User: The target is a type II toxin-antitoxin system RelE/ParE family toxin from Caulobacteraceae.

Target sequence: MRRLDITARARRDTAAALRDSLRNFGPVAVDRYILLIEQAYADLCADPERPGARPDPEISPDLRLYPLRLSRMRVPPEDRVGRPRHIVAFRFDGATVRIVRLLHDGMDLPRRLG

Starting minibinder: MESALEKLKKLQEEAKSKSPEEKEKIVDEISEIVFNMDDSELTPEFKDYFEEAAKISGFSKYPSSILKKERILGALFAMIRSGALMTHILNQ

Predicted complex (target, then binder):
Amino acid sequence: MRRLDITARARRDTAAALRDSLRNFGPVAVDRYILLIEQAYADLCADPERPGARPDPEISPDLRLYPLRLSRMRVPPEDRVGRPRHIVAFRFDGATVRIVRLLHDGMDLPRRLG
Amino acid sequence: MESALEKLKKLQEEAKSKSPEEKEKIVDEISEIVFNMDDSELTPEFKDYFEEAAKISGFSKYPSSILKKERILGALFAMIRSGALMTHILNQ
């Protein structure tokens, strides 16, 4: 299993997502969203090329995107987020998965990453 | 020198009298403190403070080591904003 490295920008993206989730849905929703993000990062550290973790050459040739929803079913049913909207932008090598951004799926990804 | 825990407790107390807009500035200050903490500042006293914040905010899960700081922030954000949210929860 690869080591996880979370960039400062990704940590701040995560804090912003949690503030919005709390504002809109309350503390139980925040707790569930944290569990989903943790599951997604573990899944990527186990296999950074898992289905759905795809390069997007139009955004950047060395970044991969992974929608959080693809880890949703690996969280116990009582703790699942219903419609998770964020996408993990990450890089990896043989030793490390590096989380670069946590982006909302409604964003213009090429401009946010460029 | 004032510890991260002492700073967080002061900001929490200060937030009680603040408008929602002013609370957002305090949330920003809390974020900076937590992001700059190191492992030595996660004392048993800090864990007690976090568990109390989690109880007040309605959080049900202890954070994993992967997103510990983010989980701490989520509980503290909820505690700071909990005037409306906590009253809403308690009255339902």
């Amino acid at each position: 299993m690869r080591r996880l490295d979370i960039t400062a920008r990704a940590r701040r993206d995560t804090a912003a997502a949690l503030r919005d989730s709390l504002r809109n849905f309350g503390p139980v929703a925040v707790d569930r969203y944290i569990l989903l993000i943790e599951q997604a990062y573990a899944d990527l550290c186990a296999d950074p090329e898992r289905p759905g973790a795809r390069p997007d050459p139009e955004i950047s040739p060395d970044l991969r995107l992974y929608p959080l929803r693809l880890s949703r079913m690996r969280v116990p049913p009582e703790d699942r987020v219903g419609r998770p909207r964020h996408i993990v932008a990450f890089r990896f090598d043989g030793a490390t998965v590096r989380i670069v951004r946590l982006l909302h799926d409604g964003m213009d990804l090429p401009r946010r990453l460029g | 020198m004032e510890s991260a825990l002492e700073k967080l407790k002061k900001l929490q107390e200060e937030a009680k009298s603040k408008s929602p807009e002013e609370k957002e500035k305090i949330v920003d200050e809390i974020s900076e403190i937590v992001f700059n903490m190191d492992d030595s500042e996660l004392t048993p006293e800090f864990k007690d403070y976090f568990e109390e914040a989690a109880k007040i905010s309605g959080f049900s899960k202890y954070p994993s080591s992967i997103l510990k700081k983010e989980r701490i922030l989520g509980a503290l954000f909820a505690m700071i904003r909990s005037g409306a949210l906590m009253t809403h929860i308690l009255n339902q």

All structures and binding outcomes discussed here are computed, not measured. What does Phe59Leu do in the binder?

Expert: This mutant is expected to be a stronger binder. Phe59, in a binder loop, rests against the target's Val30. Leucine keeps that contact and also meets the target's Pro27, which suggests that its smaller, branched side chain fits this nonpolar patch better than a flat ring. The mutant becomes the parent for the next edit.

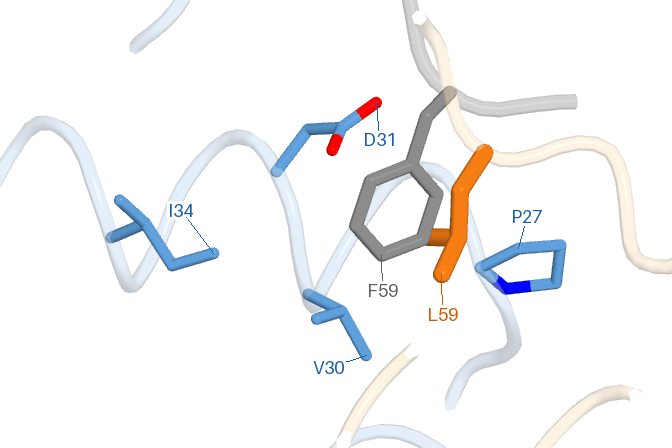
Phe59Leu, with the old side chain in gray, the new one in orange, and target residues Pro27, Val30, Asp31 and Ile34 in blue. Each close-up shows one of several predicted models, with close polar atoms joined by dashes; only those that persist from model to model count as bonds in the text.

User: What about Tyr62Thr together with Lys69Ser?

Expert: The pair is predicted to be severely damaging. In the parent, loop residue Tyr62 lies against the target's Leu35 and Glu38, while Lys69 in helix 4 has no consistent partner on the target. The mutant cannot be placed reliably, so its contacts are unknown and neither edit can be blamed alone. Both are dropped.

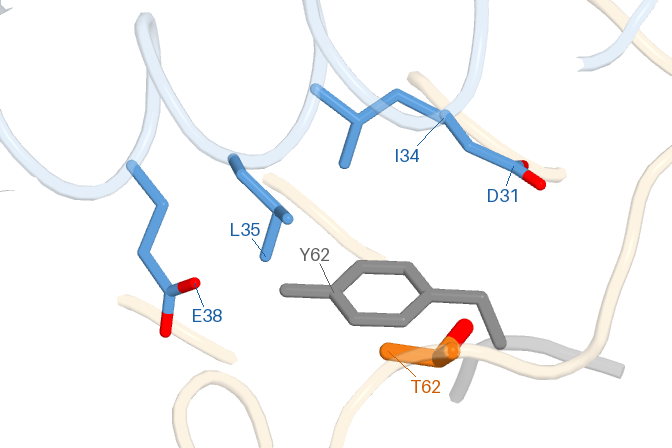
Tyr62Thr with target residues Asp31, Ile34, Leu35 and Glu38.

User: How does Arg81Met fare?

Expert: It is predicted to be beneficial. Arg81, on binder helix 4, puts a positive charge close to the target's Arg19 and Arg23. Methionine is also long but uncharged, and it settles against the target's Leu22 and Arg23, while binder Phe77 picks up a contact with target Ala15. The gain probably comes from exchanging repulsion for packing. Met81 is carried forward.

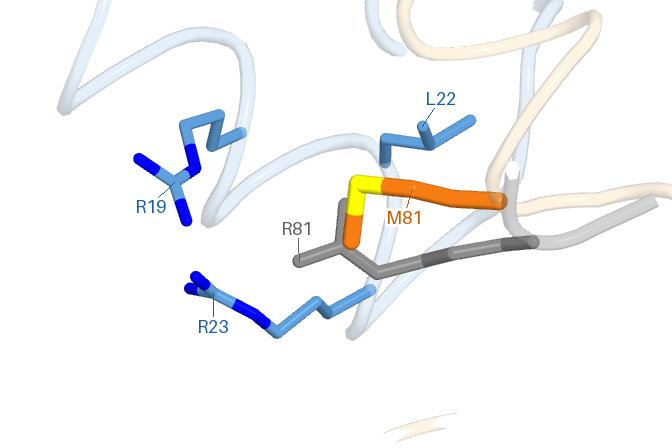
Arg81Met beside the target's Arg19, Leu22 and Arg23.

User: And Glu70Asp?

Expert: This mutant is far less likely to bind, by the model. Glu70 on binder helix 4 forms a salt bridge with the target's Arg11 and packs against both that residue and Thr14. No dependable pose emerges with aspartate. It has the same charge but is one methylene shorter, so reach may matter here. The parent keeps Glu70.

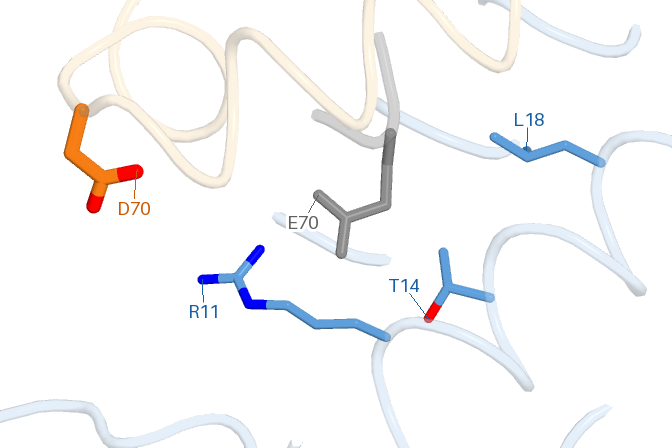
Glu70Asp overlaid on the parent's pose, with target residues Arg11, Thr14 and Leu18.

User: What happens with Gly74Met?

Expert: The edit is predicted to be advantageous. With no side chain, Gly74 on binder helix 4 only grazes the target's Val30. Methionine reaches target residues Ala15, Leu18, Arg19 and Val30, apparently filling a largely nonpolar space.

Other contacts shift too. Binder Ile66 gains packing with target Glu38, and binder Leu67 with target Ile34. The binder's Glu70, Phe77 and Met81 lose packing with the target's Arg11, Ala15 and Leu22, respectively. Met74 joins the parent.

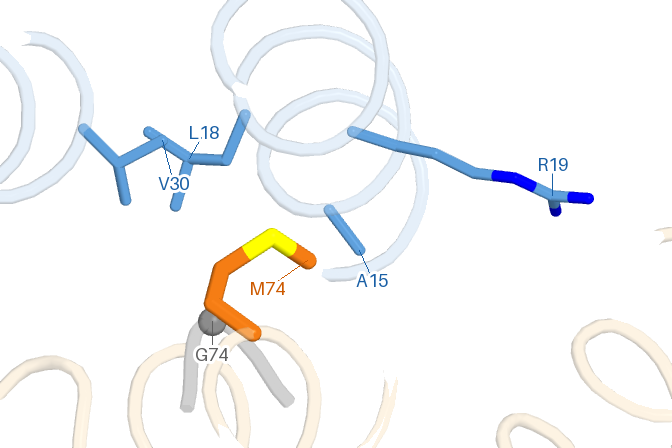
Gly74Met among target residues Ala15, Leu18, Arg19 and Val30.

User: What does Leu59Ala do?

Expert: It is expected to give a weaker binder. The loop's Leu59 covers the target's Pro27 and Val30, whereas alanine only brushes target Asp31. Taken with the phenylalanine result, this suggests that the patch suits a medium-sized hydrophobic side chain and that a methyl group falls short. Leu59 stays.

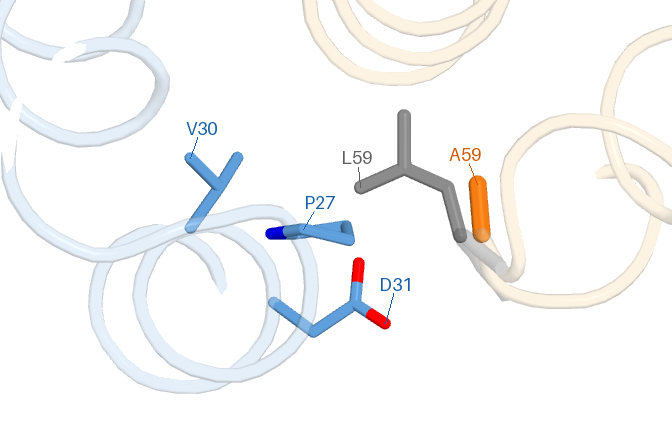
Leu59Ala near the target's Pro27, Val30 and Asp31.

User: How about His88Asp?

Expert: This edit is predicted to be neutral. Neither residue at this helix 4 position engages the target consistently, which may be why the added negative charge makes little difference. Binder Ile66 loses its contact with target Leu4 at no evident cost. The parent retains His88.

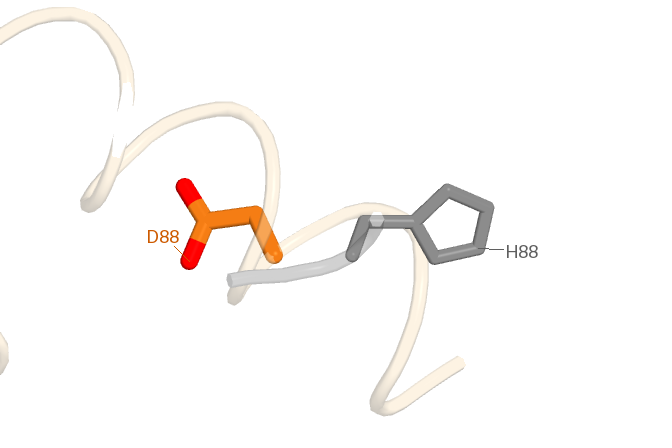
His88Asp, with the parent overlaid on the mutant's pose and no target residue near enough to draw.

User: What is the result of Glu70Leu?

Expert: It is predicted to be strongly deleterious. The parent's Glu70 pairs with the target's Arg11 and lies against its Thr14. Leucine offers similar bulk but cannot form a salt bridge, and the mutant has no reliable placement. Alongside the aspartate result, this implies that the position needs both the charge and the length of glutamate. The edit is discarded.

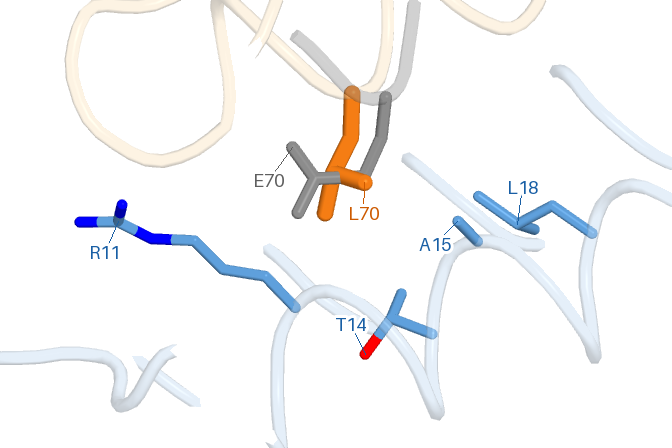
Glu70Leu with target residues Arg11, Thr14, Ala15 and Leu18.

User: And Met79Phe?

Expert: The mutant is inferior by the score. Position 79 is on binder helix 4, and neither methionine nor phenylalanine keeps in touch with the target, so the contacts do not explain the decline. Met79 remains.

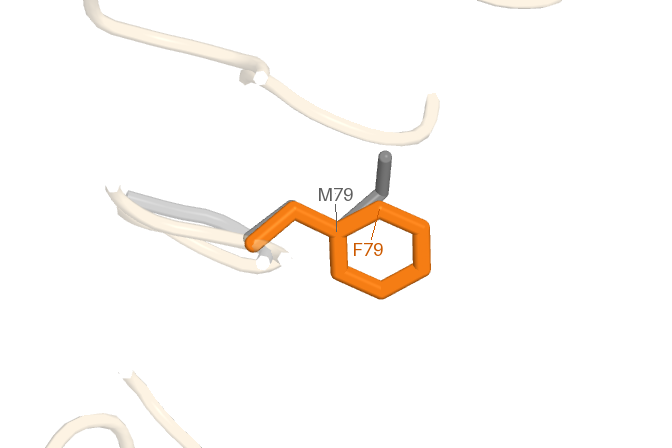
Met79Phe, with no target residue close enough to show.

User: What do Glu32Gln and Leu59Phe do together?

Expert: They make the design less likely to bind, by the model. Glu32 on binder helix 2 forms a salt bridge with the target's Arg12, while neutral glutamine holds no lasting contact. In the loop, phenylalanine keeps the target's Pro27 and Val30 and adds its Leu22. Binder Val27 also loses its packing against target Arg19.

The missing salt bridge is a plausible cost, but leucine already outperforms phenylalanine at position 59 in an earlier parent, so either edit could contribute. Neither is kept.

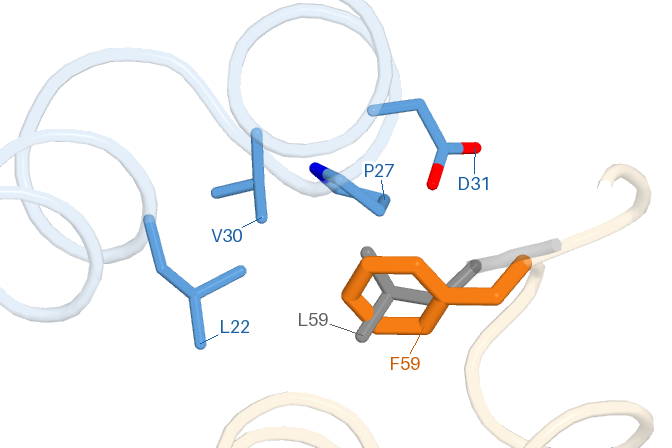
Leu59Phe beside target residues Leu22, Pro27, Val30 and Asp31.

User: What about Gln12Leu with Val27Glu?

Expert: This mutant is expected to be a much weaker binder. In the parent, Gln12 on helix 1 has no regular contact with the target, and Val27 on helix 2 leans on the target's Arg19. A glutamate near that arginine might look attractive, but the mutant's pose is too uncertain to show any pairing. It may crowd the negative charges of binder Glu24 and Asp28, though its effect cannot be separated from that of Gln12Leu. The parent stands.

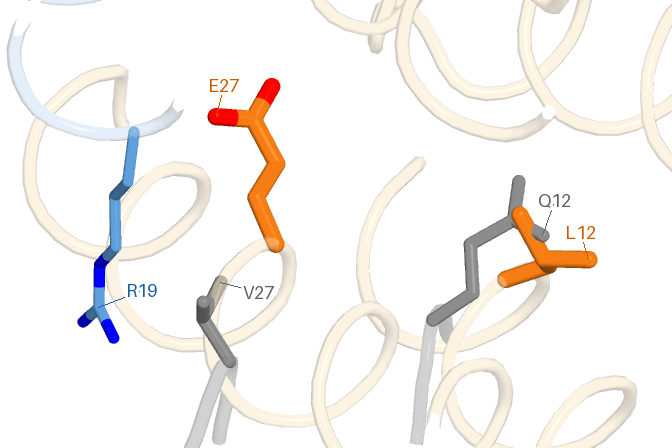
Val27Glu and Gln12Leu overlaid on the parent's pose, with the target's Arg19.

User: How does Lys69Arg compare?

Expert: It is predicted to be tolerated, with no clear gain. The edit preserves the positive charge at this helix 4 position, and neither side chain holds on to the target, which fits the lack of change. Lys69 stays in the parent.

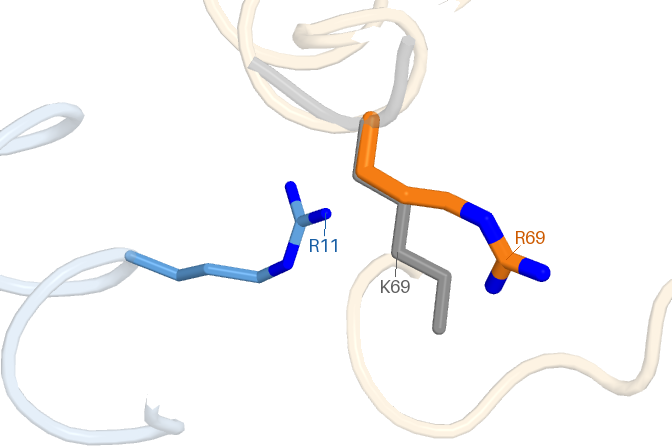
Lys69Arg with target residue Arg11.

User: What happens with Phe35Ile plus Glu70Phe?

Expert: The combination is far inferior by the score. Phe35 on binder helix 2 lies across the target's Arg11, Arg12 and Ala15, while binder Glu70 bridges to Arg11 and touches target Thr14. Both edits therefore alter partners of the same arginine, and no trustworthy pose results. Losing Glu70 could be enough, judging by the single edits there, so this says little about isoleucine at position 35. Both edits are set aside.

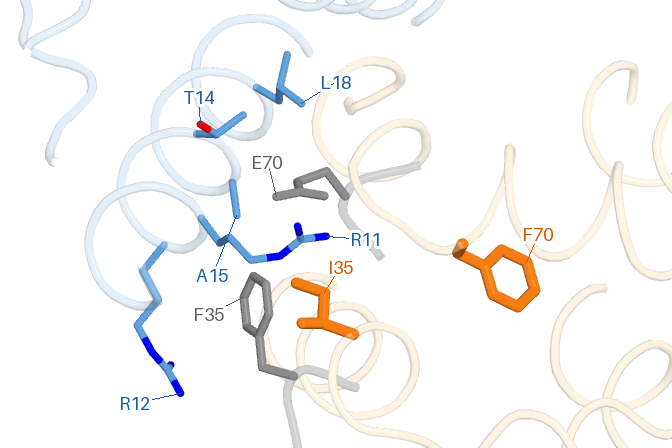
Phe35Ile and Glu70Phe overlaid on the parent's pose, with target residues Arg11, Arg12, Thr14, Ala15 and Leu18.

User: And Phe35Asn with Ile66Val?

Expert: These edits are predicted to be damaging. Small, polar asparagine gives up the ring's contacts with the target's Arg11, Arg12 and Ala15. In the binder loop, valine preserves isoleucine's packing with target Leu4 and Glu38, and adds a backbone hydrogen bond to target Arg11. The lost ring seems the likelier cause, although no mutant isolates it. The parent is unchanged.

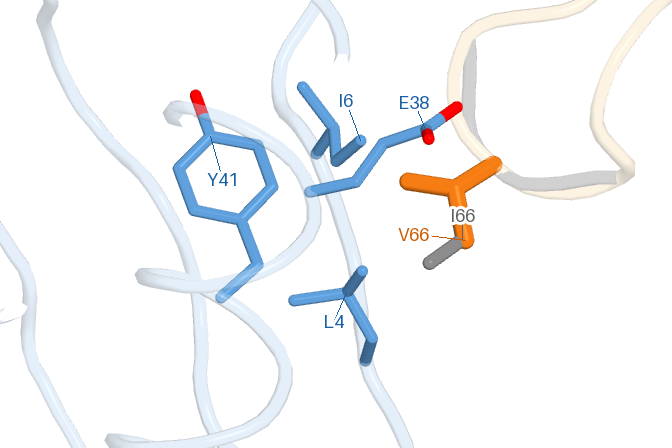
Ile66Val among the target's Leu4, Ile6, Glu38 and Tyr41.

User: What do Ser31Thr and Tyr62Ser give?

Expert: They give a mutant that is superior by the score. Ser31 on binder helix 2 has no persistent target contact, and threonine only skims the target's Arg12. Loop residue Tyr62 no longer engages the target steadily in this parent, and serine does not either. The contacts offer no clear reason for the gain or for crediting one edit over the other. Both pass into the parent.

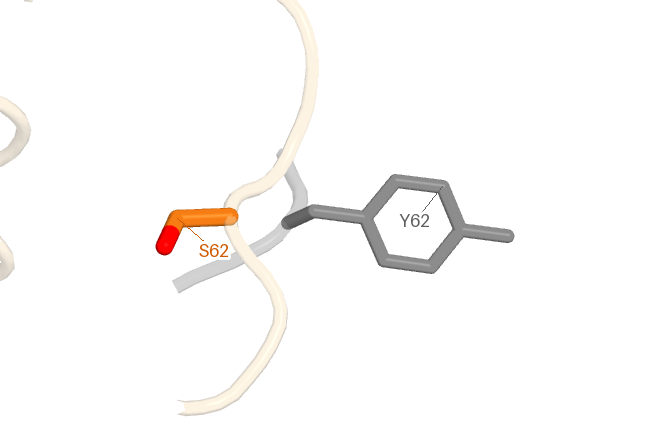
Tyr62Ser, with no target residue within drawing range.

User: How about Phe77Tyr?

Expert: The mutant is about as likely to bind as the parent, by the model. Phe77 on binder helix 4 rests on the target's Arg19. Tyrosine keeps that contact and extends to target Leu22, while binder Met74 loses touch with target Ala15. These changes may offset each other, and the edit is not adopted.

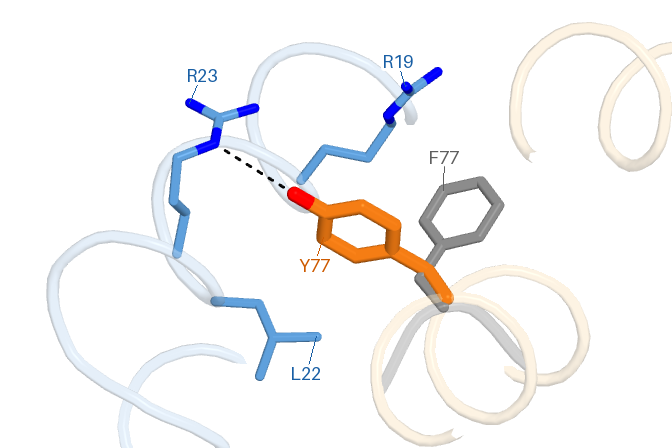
Phe77Tyr beside target residues Arg19, Leu22 and Arg23.

User: What is the effect of Val27Met with Phe77Val?

Expert: Together they are predicted to be beneficial. In the parent, Val27 on helix 2 and Phe77 on helix 4 both press against the target's Arg19. Their replacements make only glancing contacts, Met27 with target Arg19 and Arg23, and Val77 with target Leu22.

Meanwhile, binder Met81 gains packing with the target's Leu22 and Arg23, and binder Met74 loses target Ala15. The benefit may be indirect, with the pair letting Met81 sit closer, but neither edit can be credited alone. Both are carried forward.

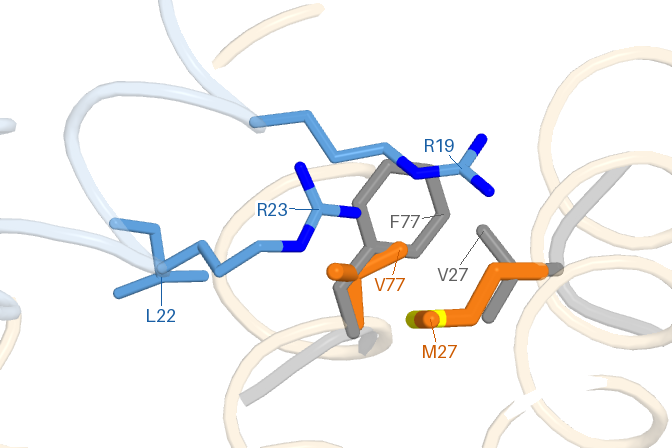
Phe77Val and Val27Met with the target's Arg19, Leu22 and Arg23.

User: What about Thr31Ile and Glu70Tyr?

Expert: This pair is predicted to be highly deleterious. On binder helix 2, Thr31 just brushes the target's Arg19 in this parent, whereas isoleucine sits against target Ala15. Tyrosine at position 70 keeps glutamate's contact with target Leu18 and also packs against the target's Ile6, Arg11 and Thr14, but the salt bridge to Arg11 is gone.

Elsewhere, binder Lys61 gains packing with target Asp31 and a salt bridge to target Asp79, and binder Pro63 meets target Ile34. Binder Arg71 loses both its packing with Ile34 and its salt bridge to target Glu38. The new contacts apparently cannot replace the lost ones, in keeping with the other Glu70 mutants, though Thr31Ile may contribute. Neither edit is retained.

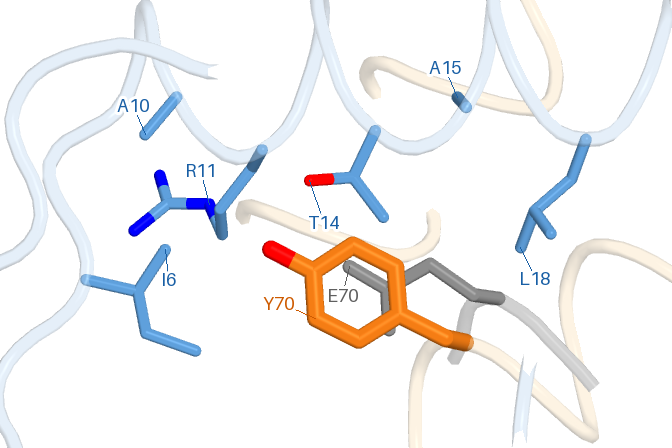
Glu70Tyr among target residues Ile6, Ala10, Arg11, Thr14, Ala15 and Leu18.

User: How does Leu67Ile fare?

Expert: The mutant is expected to be a weaker binder. Leu67, in a binder loop, nestles against the target's Ile34, Ile37 and Glu38. Isoleucine keeps these and adds target Tyr41, while binder Glu70 gains packing with target Arg11 and Thr14. The contacts do not account for the drop, although branching closer to the backbone might suit the loop less well. Leu67 stays.

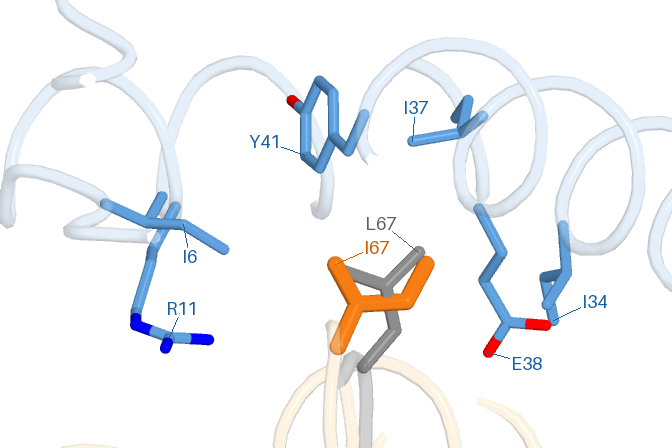
Leu67Ile with target residues Ile6, Arg11, Ile34, Ile37, Glu38 and Tyr41.

User: Which design is best overall?

Expert: It is the one carrying Val27Met, Ser31Thr, Phe59Leu, Tyr62Ser, Gly74Met, Phe77Val and Arg81Met. It is expected to be a much stronger binder than the starting design, and its interface is predicted with confidence.

Final sequence: MESALEKLKKLQEEAKSKSPEEKEKIMDEITEIVFNMDDSELTPEFKDYFEEAAKISGLSKSPSSILKKERILMALVAMIMSGALMTHILNQ

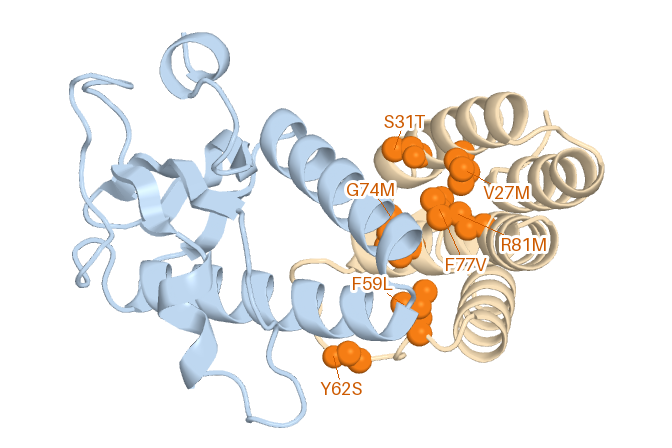
The whole final complex, with the target in pale blue, the binder in pale orange, and side chains that differ from the start as orange spheres.

User: What does this target want from a binder?

Expert: The predictions favor acidic side chains facing the target's arginines. The clearest case is binder Glu70, whose charge and reach both seem necessary for pairing with target Arg11. On binder helix 2, Glu24 pairs with the target's Arg19 and Arg23, Asp28 with its Arg19, and Glu32 with its Arg12, although none of these is edited alone. The target's acidic Asp31 and Glu38 are met by binder Arg71, with a backbone hydrogen bond also linking binder Ser60 to Asp31.

They also favor hydrophobic side chains of suitable shape. Single edits support leucine at binder position 59 against target Pro27 and Val30, methionine at 74 against target Leu18, Arg19 and Val30, methionine at 81 against target Leu22 and Arg23, and leucine at 67 against target Ile34, Ile37 and Glu38. The binder's Phe35, Ile66 and Ala78 complete the packing.

The predictions argue against replacing Glu70, putting a positive charge at 81, shrinking Leu59 to alanine, or introducing isoleucine at 67 or phenylalanine at 79. Paired edits also caution against removing the Phe35 ring or the Glu32 charge, or adding an acid at 27. Extra contacts alone are a poor guide, and the favored designs improve nonpolar fit while keeping the salt bridges to the target's arginines.